User: The target is a bacterial CYTH domain protein: MSNPAPVIIPRWEYRVFGEGFGEAEARILSHGEAKARSSAETYIVSSASPNNTKIRDGLMDIKKLENVNADTLEQWNPVLKAGFPLTPEVLAQVAAAWGIVLPALSRDGYSFDEFRVEIAGVHPQLRAIAVGKERFGLTVDGCIVELANLTFDGTPIRTAAVEHEDPALVIATVRKLGLDAYPNTNYIKALKRFAGIPAA

The starting binder is a nanobody: EVQLVESGGGLVQPGGSLTLSCAASGSTFTADWMAWYRQAPGKKRELVAGIFVGGITSYMDSVKGRFTISRDNAKNSVYLQMNSLRAEDTAVYYCAAEYDILDGELYWGQGTLVTVSS

Here is the predicted structure of the unmutated complex.
Amino acid sequence: MSNPAPVIIPRWEYRVFGEGFGEAEARILSHGEAKARSSAETYIVSSASPNNTKIRDGLMDIKKLENVNADTLEQWNPVLKAGFPLTPEVLAQVAAAWGIVLPALSRDGYSFDEFRVEIAGVHPQLRAIAVGKERFGLTVDGCIVELANLTFDGTPIRTAAVEHEDPALVIATVRKLGLDAYPNTNYIKALKRFAGIPAA
Amino acid sequence: EVQLVESGGGLVQPGGSLTLSCAASGSTFTADWMAWYRQAPGKKRELVAGIFVGGITSYMDSVKGRFTISRDNAKNSVYLQMNSLRAEDTAVYYCAAEYDILDGELYWGQGTLVTVSS
């Protein structure tokens, strides 16, 4: 008898980017002491795709935007997780997720450095962006809330986000914190704006 | 907060077998992705095997057919059955778990040493 497939509970997200969020930051931080988490990541943006691709700790992670509701909240679903080195078979799936055609592949496996130089660094539709993150997570009214200091290729930018399974609770919390004063967006739109790439 | 505890490492002869176990605690969420990484002396940490909450697995080429990853979502636990062990499998093995919360949260265990030596 096989185990039943686990239920993935989709989560709804509101996310803002900017130089700062005024009183909303103070309201977030009033809910307790946040623990900082730091990472250094690489995002790959494609001019032909809205999919979210990030690389961290030798893992490529691609997510697709599946749903947007009437309040503009977003649900993202995984498409692919793959560890380096990447095989040609995996790279074919990656190219499909990016909406591009890759050059002829000469290696049986691409290390991160080989991938960065030979594929991401030369393809005209791709841009690799280094993203530094210092993330502060909290719980507010049952929602997961984040305030983070980022760098895009060394350029500072800030982000805040609210996430929960219940979209009504997300919106209520966004309004309580005053984050609704800032446009809802996502990492890929922010990275494309930074890089001067039109939205797909 | 989320803590990962590995067990099952040790000294084993070439051709032998070990089972690594890892339990995650400190979160009300089920981890979306659980994985085993390893790091040999003087080398970079590498992904050995990973498993989604839905059961889809991936393996590095050198371990395919020898290693099997599995998970128990109710226990927030991941296991690595390692068969036909070779000297080059000697490494510290790290459990990793990623929770699909916001931008994704990747957590690491402290590691368990596997030594394959005659």

Where do they meet?

Reply: Mostly on the target's strands. The binder's CDR3 loop lies among charged target residues, including K54, R56, K133 and R135, while CDR1 and CDR2 reach target L59, P78 and K81. Numbering is sequential along each chain, not an antibody scheme. All structures and binding effects here are computed, not measured.

User: If we swap in S58Y, does the binder hold on any differently?

Reply: Yes, it is predicted to hold far better. In CDR2, serine has no lasting contact, whereas tyrosine rests on target A82 and hydrogen-bonds to the G83 backbone. Its longer reach probably supplies a new anchor. This mutant becomes the baseline.

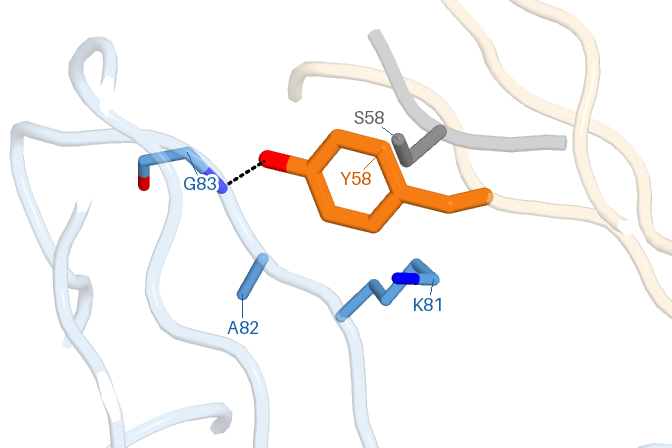
S58Y beside target K81, A82 and G83, with the old side chain gray, the new orange and target residues blue. Dashes in these pictures mark polar contacts in a single prediction; some don't hold up in repeat predictions, and the text doesn't count them.

User: Is W33I with G104Y and E105I something I'd regret ordering?

Reply: Probably; predicted binding gets much worse. In CDR1, I33 only grazes target K81, which tryptophan lies against. In CDR3, Y104 trades a backbone hydrogen bond to target R135 for contact with R37, and I105 forfeits salt bridges to both arginines. Lost bulk and charge may both matter.

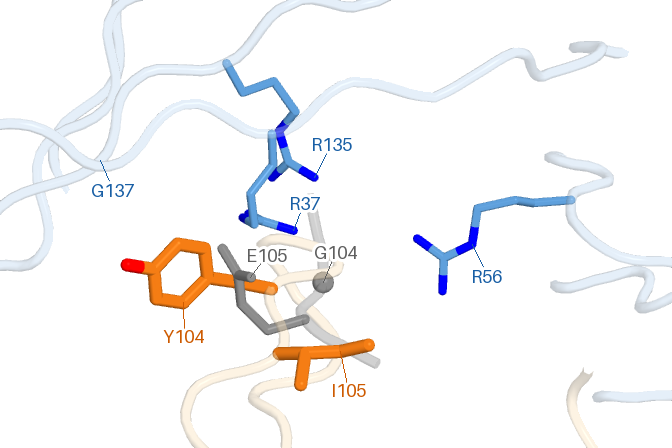
G104Y and E105I near target R37, R56 and R135.

User: Would I101F, L102Y and D103Y together be a gain or a loss?

Reply: A large predicted loss. In the baseline's CDR3, I101 and L102 touch target I144, while D103 forms salt bridges with target K54, K133 and R135. The mutant has no reliable modelled placement, so crowding by the rings and loss of charge are only plausible causes.

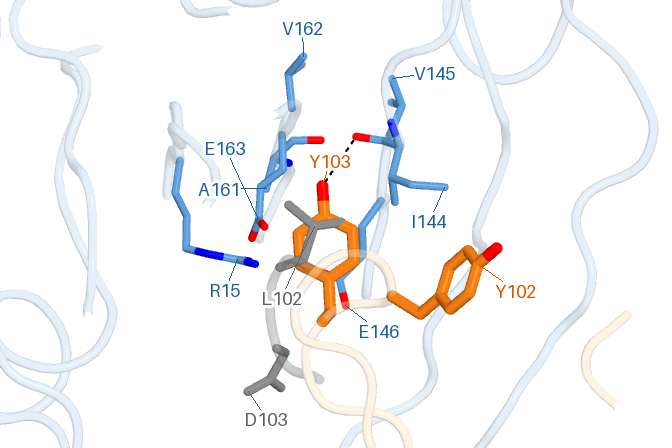
D103Y and L102Y near target R15, I144, E146 and E163.

User: Does I101H with L102R and D103W leave binding intact?

Reply: No, it is expected to impair binding severely. Again the docking is too uncertain to read contacts from. These substitutions remove the same aliphatic side chains and the acid that suits the target's basic cluster.

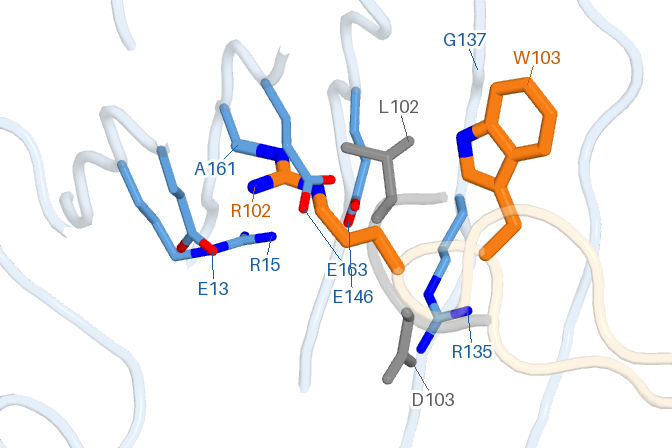
D103W and L102R near target E13, R135 and E146, with the old binder overlaid on the new pose.

User: How does binding shift, if at all, with Y58F and L102V?

Reply: Sharply downward, in the prediction. F58 still meets target A82 but lacks the hydroxyl that bonds to G83. The shorter V102 touches target W76 but leaves I144 and E163, and binder D100 loses its salt bridge to target K63. Either substitution could be responsible.

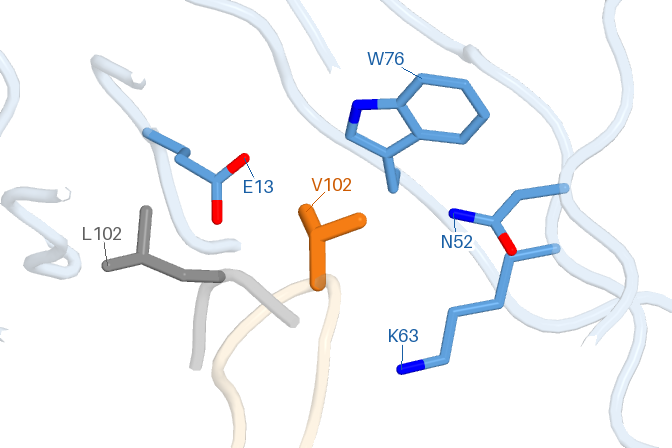
L102V near target E13, K63 and W76, with the old binder overlaid on the new pose.

User: Explain what G54D, D103S and E105P do together.

Reply: They impair predicted binding. In CDR2, D54 adds contact with target I8. S103 hydrogen-bonds to target R15 and E146, and P105 lies against target R37 and R135, but both positions lose their salt bridges. Neutral contacts seem not to compensate as the binder shifts.

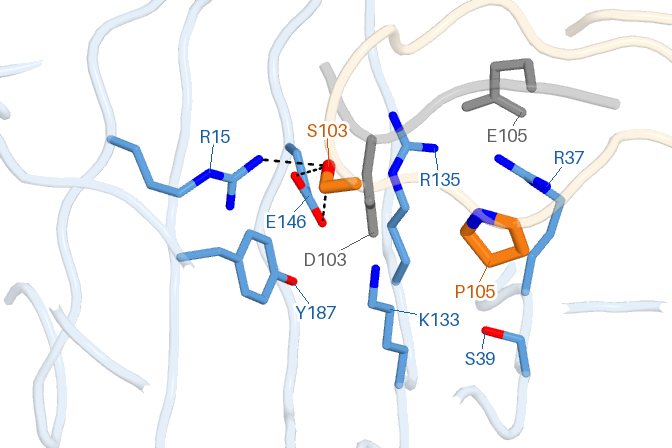
D103S and E105P near target R15, R37, R135 and E146.

User: If we swap in F52L and Y99F, does the hold change?

Reply: Yes, the modelled hold improves. In CDR2, L52 keeps phenylalanine's contacts with target P78 and K81 and adds L80, while binder I56 reaches target V79. Neither residue at CDR3 position 99 makes steady contact. Leucine may fit better, though its effect isn't isolated and the pose shifts. Both substitutions join the baseline.

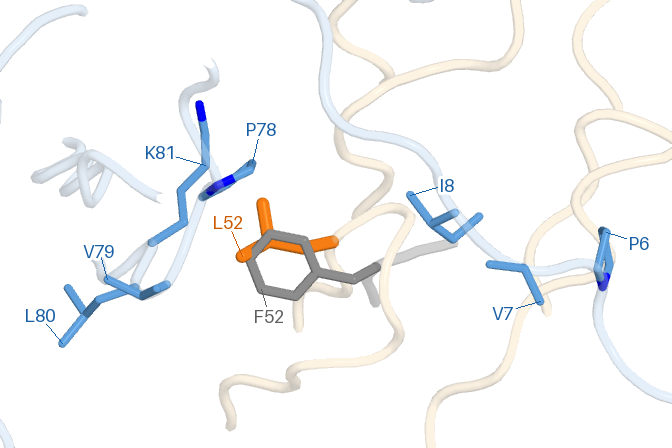
F52L beside target P78, V79, L80 and K81.

User: Would I regret ordering W33Y with V53F?

Reply: Probably; computed binding gets worse. Y33 touches target L59 and K81 just as tryptophan does, and F53 in CDR2 keeps target I8 while adding P78. The contacts don't explain the decline.

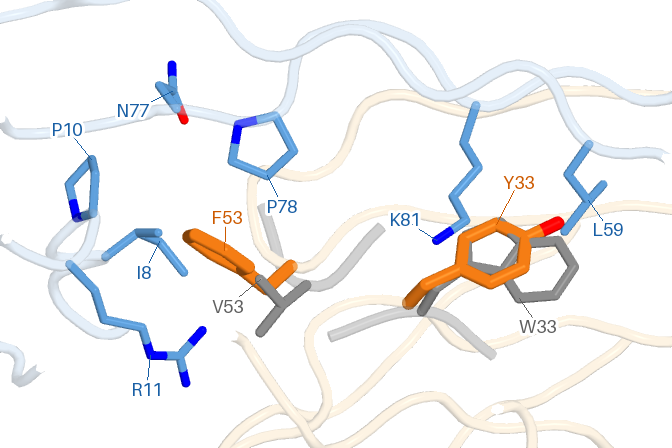
V53F and W33Y near target I8, L59, P78 and K81.

User: Is L52Y with D103S and L106I a gain or a loss?

Reply: A heavy loss, as modelled. Y52 gives up target L80, and binder I56 leaves target V79, suggesting that a ring fits less well here. S103 retains the backbone bond to target R135, aspartate's only steady contact in this baseline. In CDR3, I106 newly touches target R56.

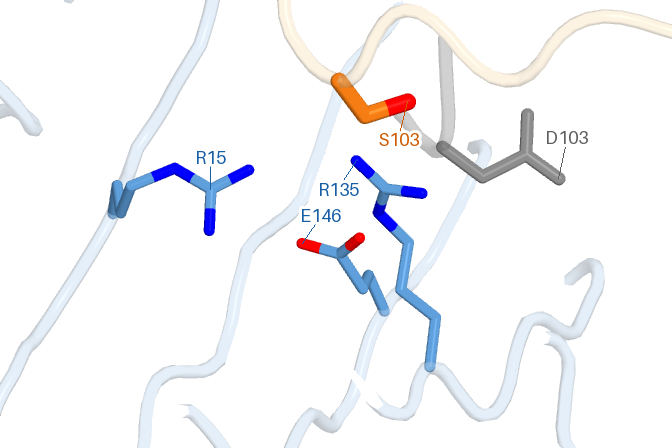
D103S near target R15, R135 and E146, with the old binder overlaid on the new pose.

User: Does W33D alone leave binding intact?

Reply: No, it weakens predicted binding. Aspartate gains a salt bridge to target K81 but loses tryptophan's contact with L59, and binder Y58 slips off target A82. A broad nonpolar surface appears more valuable here than a charge pair.

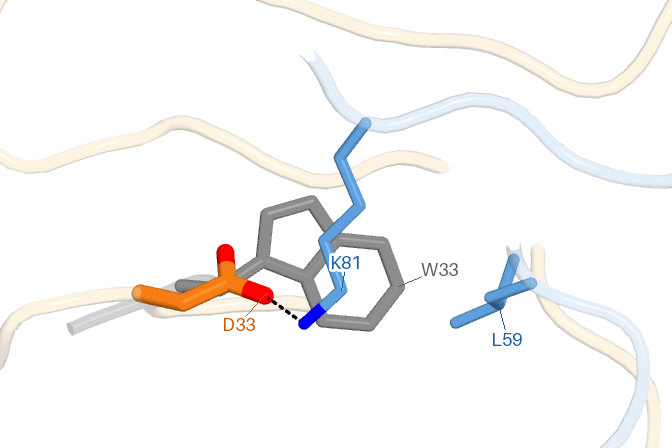
W33D beside target L59 and K81.

User: Can you tell me how binding shifts with Y58M, E98Q and D103E?

Reply: It is predicted to shift downward. M58 keeps target A82 but loses G83. In CDR3, Q98 replaces salt bridges to target R56 and K81 with a hydrogen bond to K81. The longer E103 reaches target Y43, K133 and Y187, apparently without offsetting those losses.

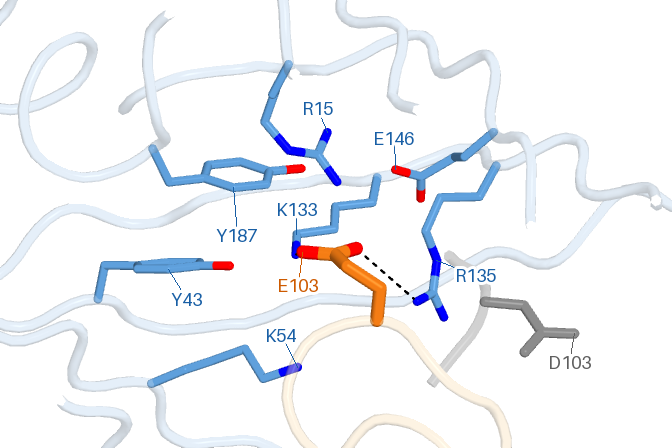
D103E near target Y43, K133 and Y187, with the old binder overlaid on the new pose.

User: Explain what L52H, V53N and G104F do to binding.

Reply: They greatly impair it in the prediction. H52 loses target L80 and K81, and N53 only brushes target I8, which valine rests against. F104 keeps glycine's backbone bond to target R56. The more polar CDR2 may suit this largely nonpolar patch poorly.

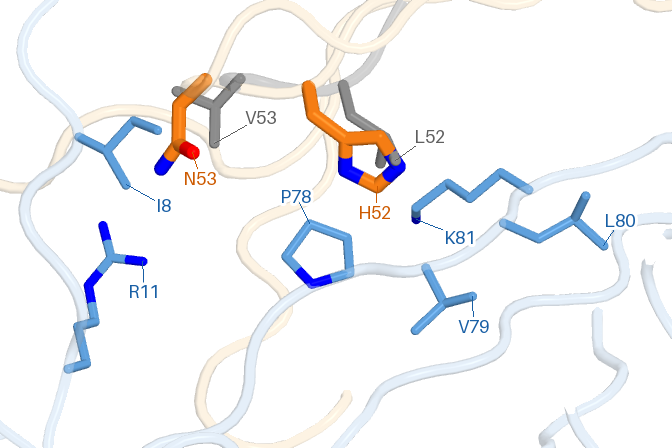
L52H and V53N near target I8, P78, L80 and K81.

User: With L52W and E105D swapped in, does the binder hold differently?

Reply: Yes, its predicted hold is far weaker. D105 keeps the salt bridge to target R37 and adds others to R56 and R135. However, W52 loses target L80, binder I56 leaves target V79, and binder Y58 leaves target A82. The bulky ring may unseat CDR2.

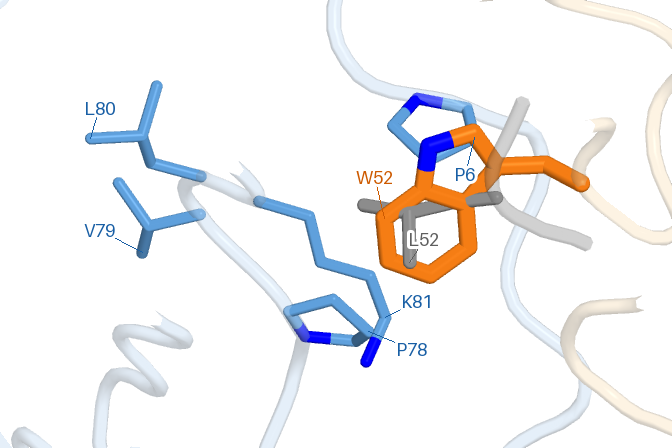
L52W beside target P78, V79, L80 and K81.

User: Is D32I with L102Q and E105D an order I'd regret?

Reply: No, predicted binding improves greatly. In CDR1, I32 exchanges a salt bridge with target R11 for packing against R11 and P78. As the pose shifts, Q102 leaves leucine's site by target I144 and E146, touching target E13 and hydrogen-bonding to target N52 and, through its backbone, K54. An amide plausibly suits those polar surroundings. D105 pairs with target R135 as well as R37. No substitution can take sole credit, and all enter the baseline.

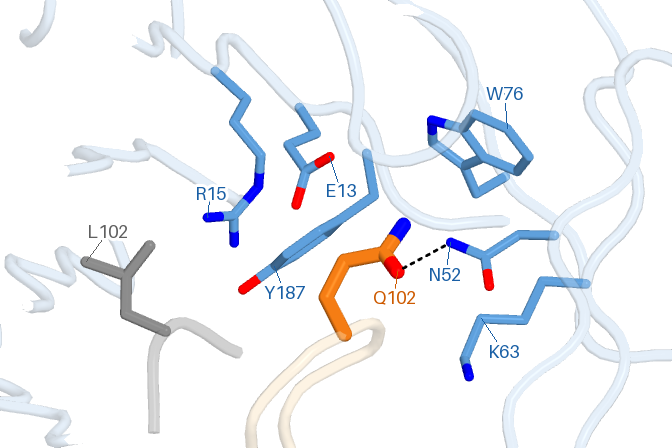
L102Q near target E13, N52 and W76, with the old binder overlaid on the new pose.

User: Would W33L, Y58L and D103W be a gain or a loss?

Reply: A large computed loss. L33 hardly reaches target L59 and K81, and L58 moves from target A82 and G83 to K81. W103 finds packing on target G137 and I144 but sacrifices salt bridges to R15 and K133. Several anchors probably weaken at once.

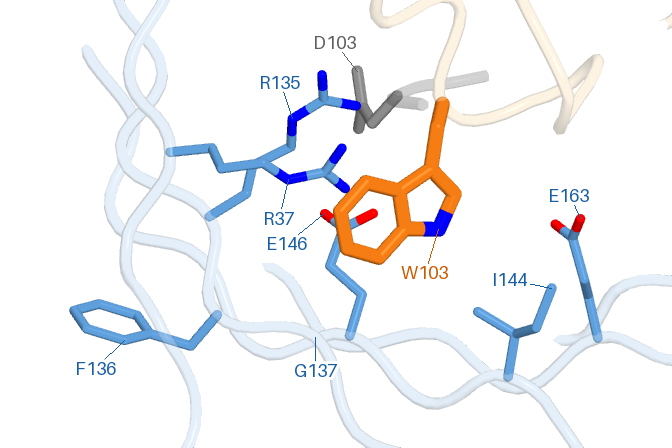
D103W near target R135, G137, I144 and E146.

User: Which design comes out best overall?

Reply: The mutant carrying D32I, F52L, S58Y, Y99F, L102Q and E105D, which has a confidently modelled interface and is predicted to bind far better than the start: EVQLVESGGGLVQPGGSLTLSCAASGSTFTAIWMAWYRQAPGKKRELVAGILVGGITYYMDSVKGRFTISRDNAKNSVYLQMNSLRAEDTAVYYCAAEFDIQDGDLYWGQGTLVTVSS

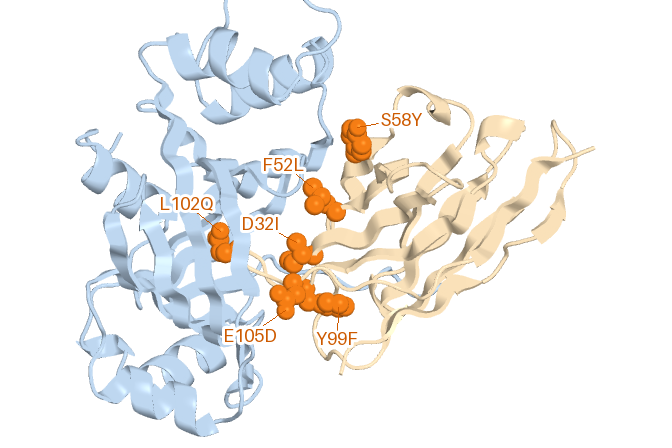
The final complex, with the target pale blue, the binder pale orange and side chains that differ from the start as orange spheres.

User: What does this target want from a binder?

Reply: The predictions favor nonpolar packing from CDR1 and CDR2: W33 against target L59 and K81, L52 along target P78 to K81, and Y58 at target A82 and G83. Only positions 33 and 58 are tested by single substitutions, so the other preferences are less certain.

In CDR3 they favor acids facing basic residues: E98 for target R56 and K81, D103 for target R15 and K133, and D105 for target R37 and R135. Polar Q102 and nonpolar I32 are favored in combination with D105.

They argue against shrinking binder W33, putting a ring at position 52, loading positions 101 to 104 with bulky side chains, or neutralizing those CDR3 acids. An added salt bridge is unlikely to help if it costs good packing.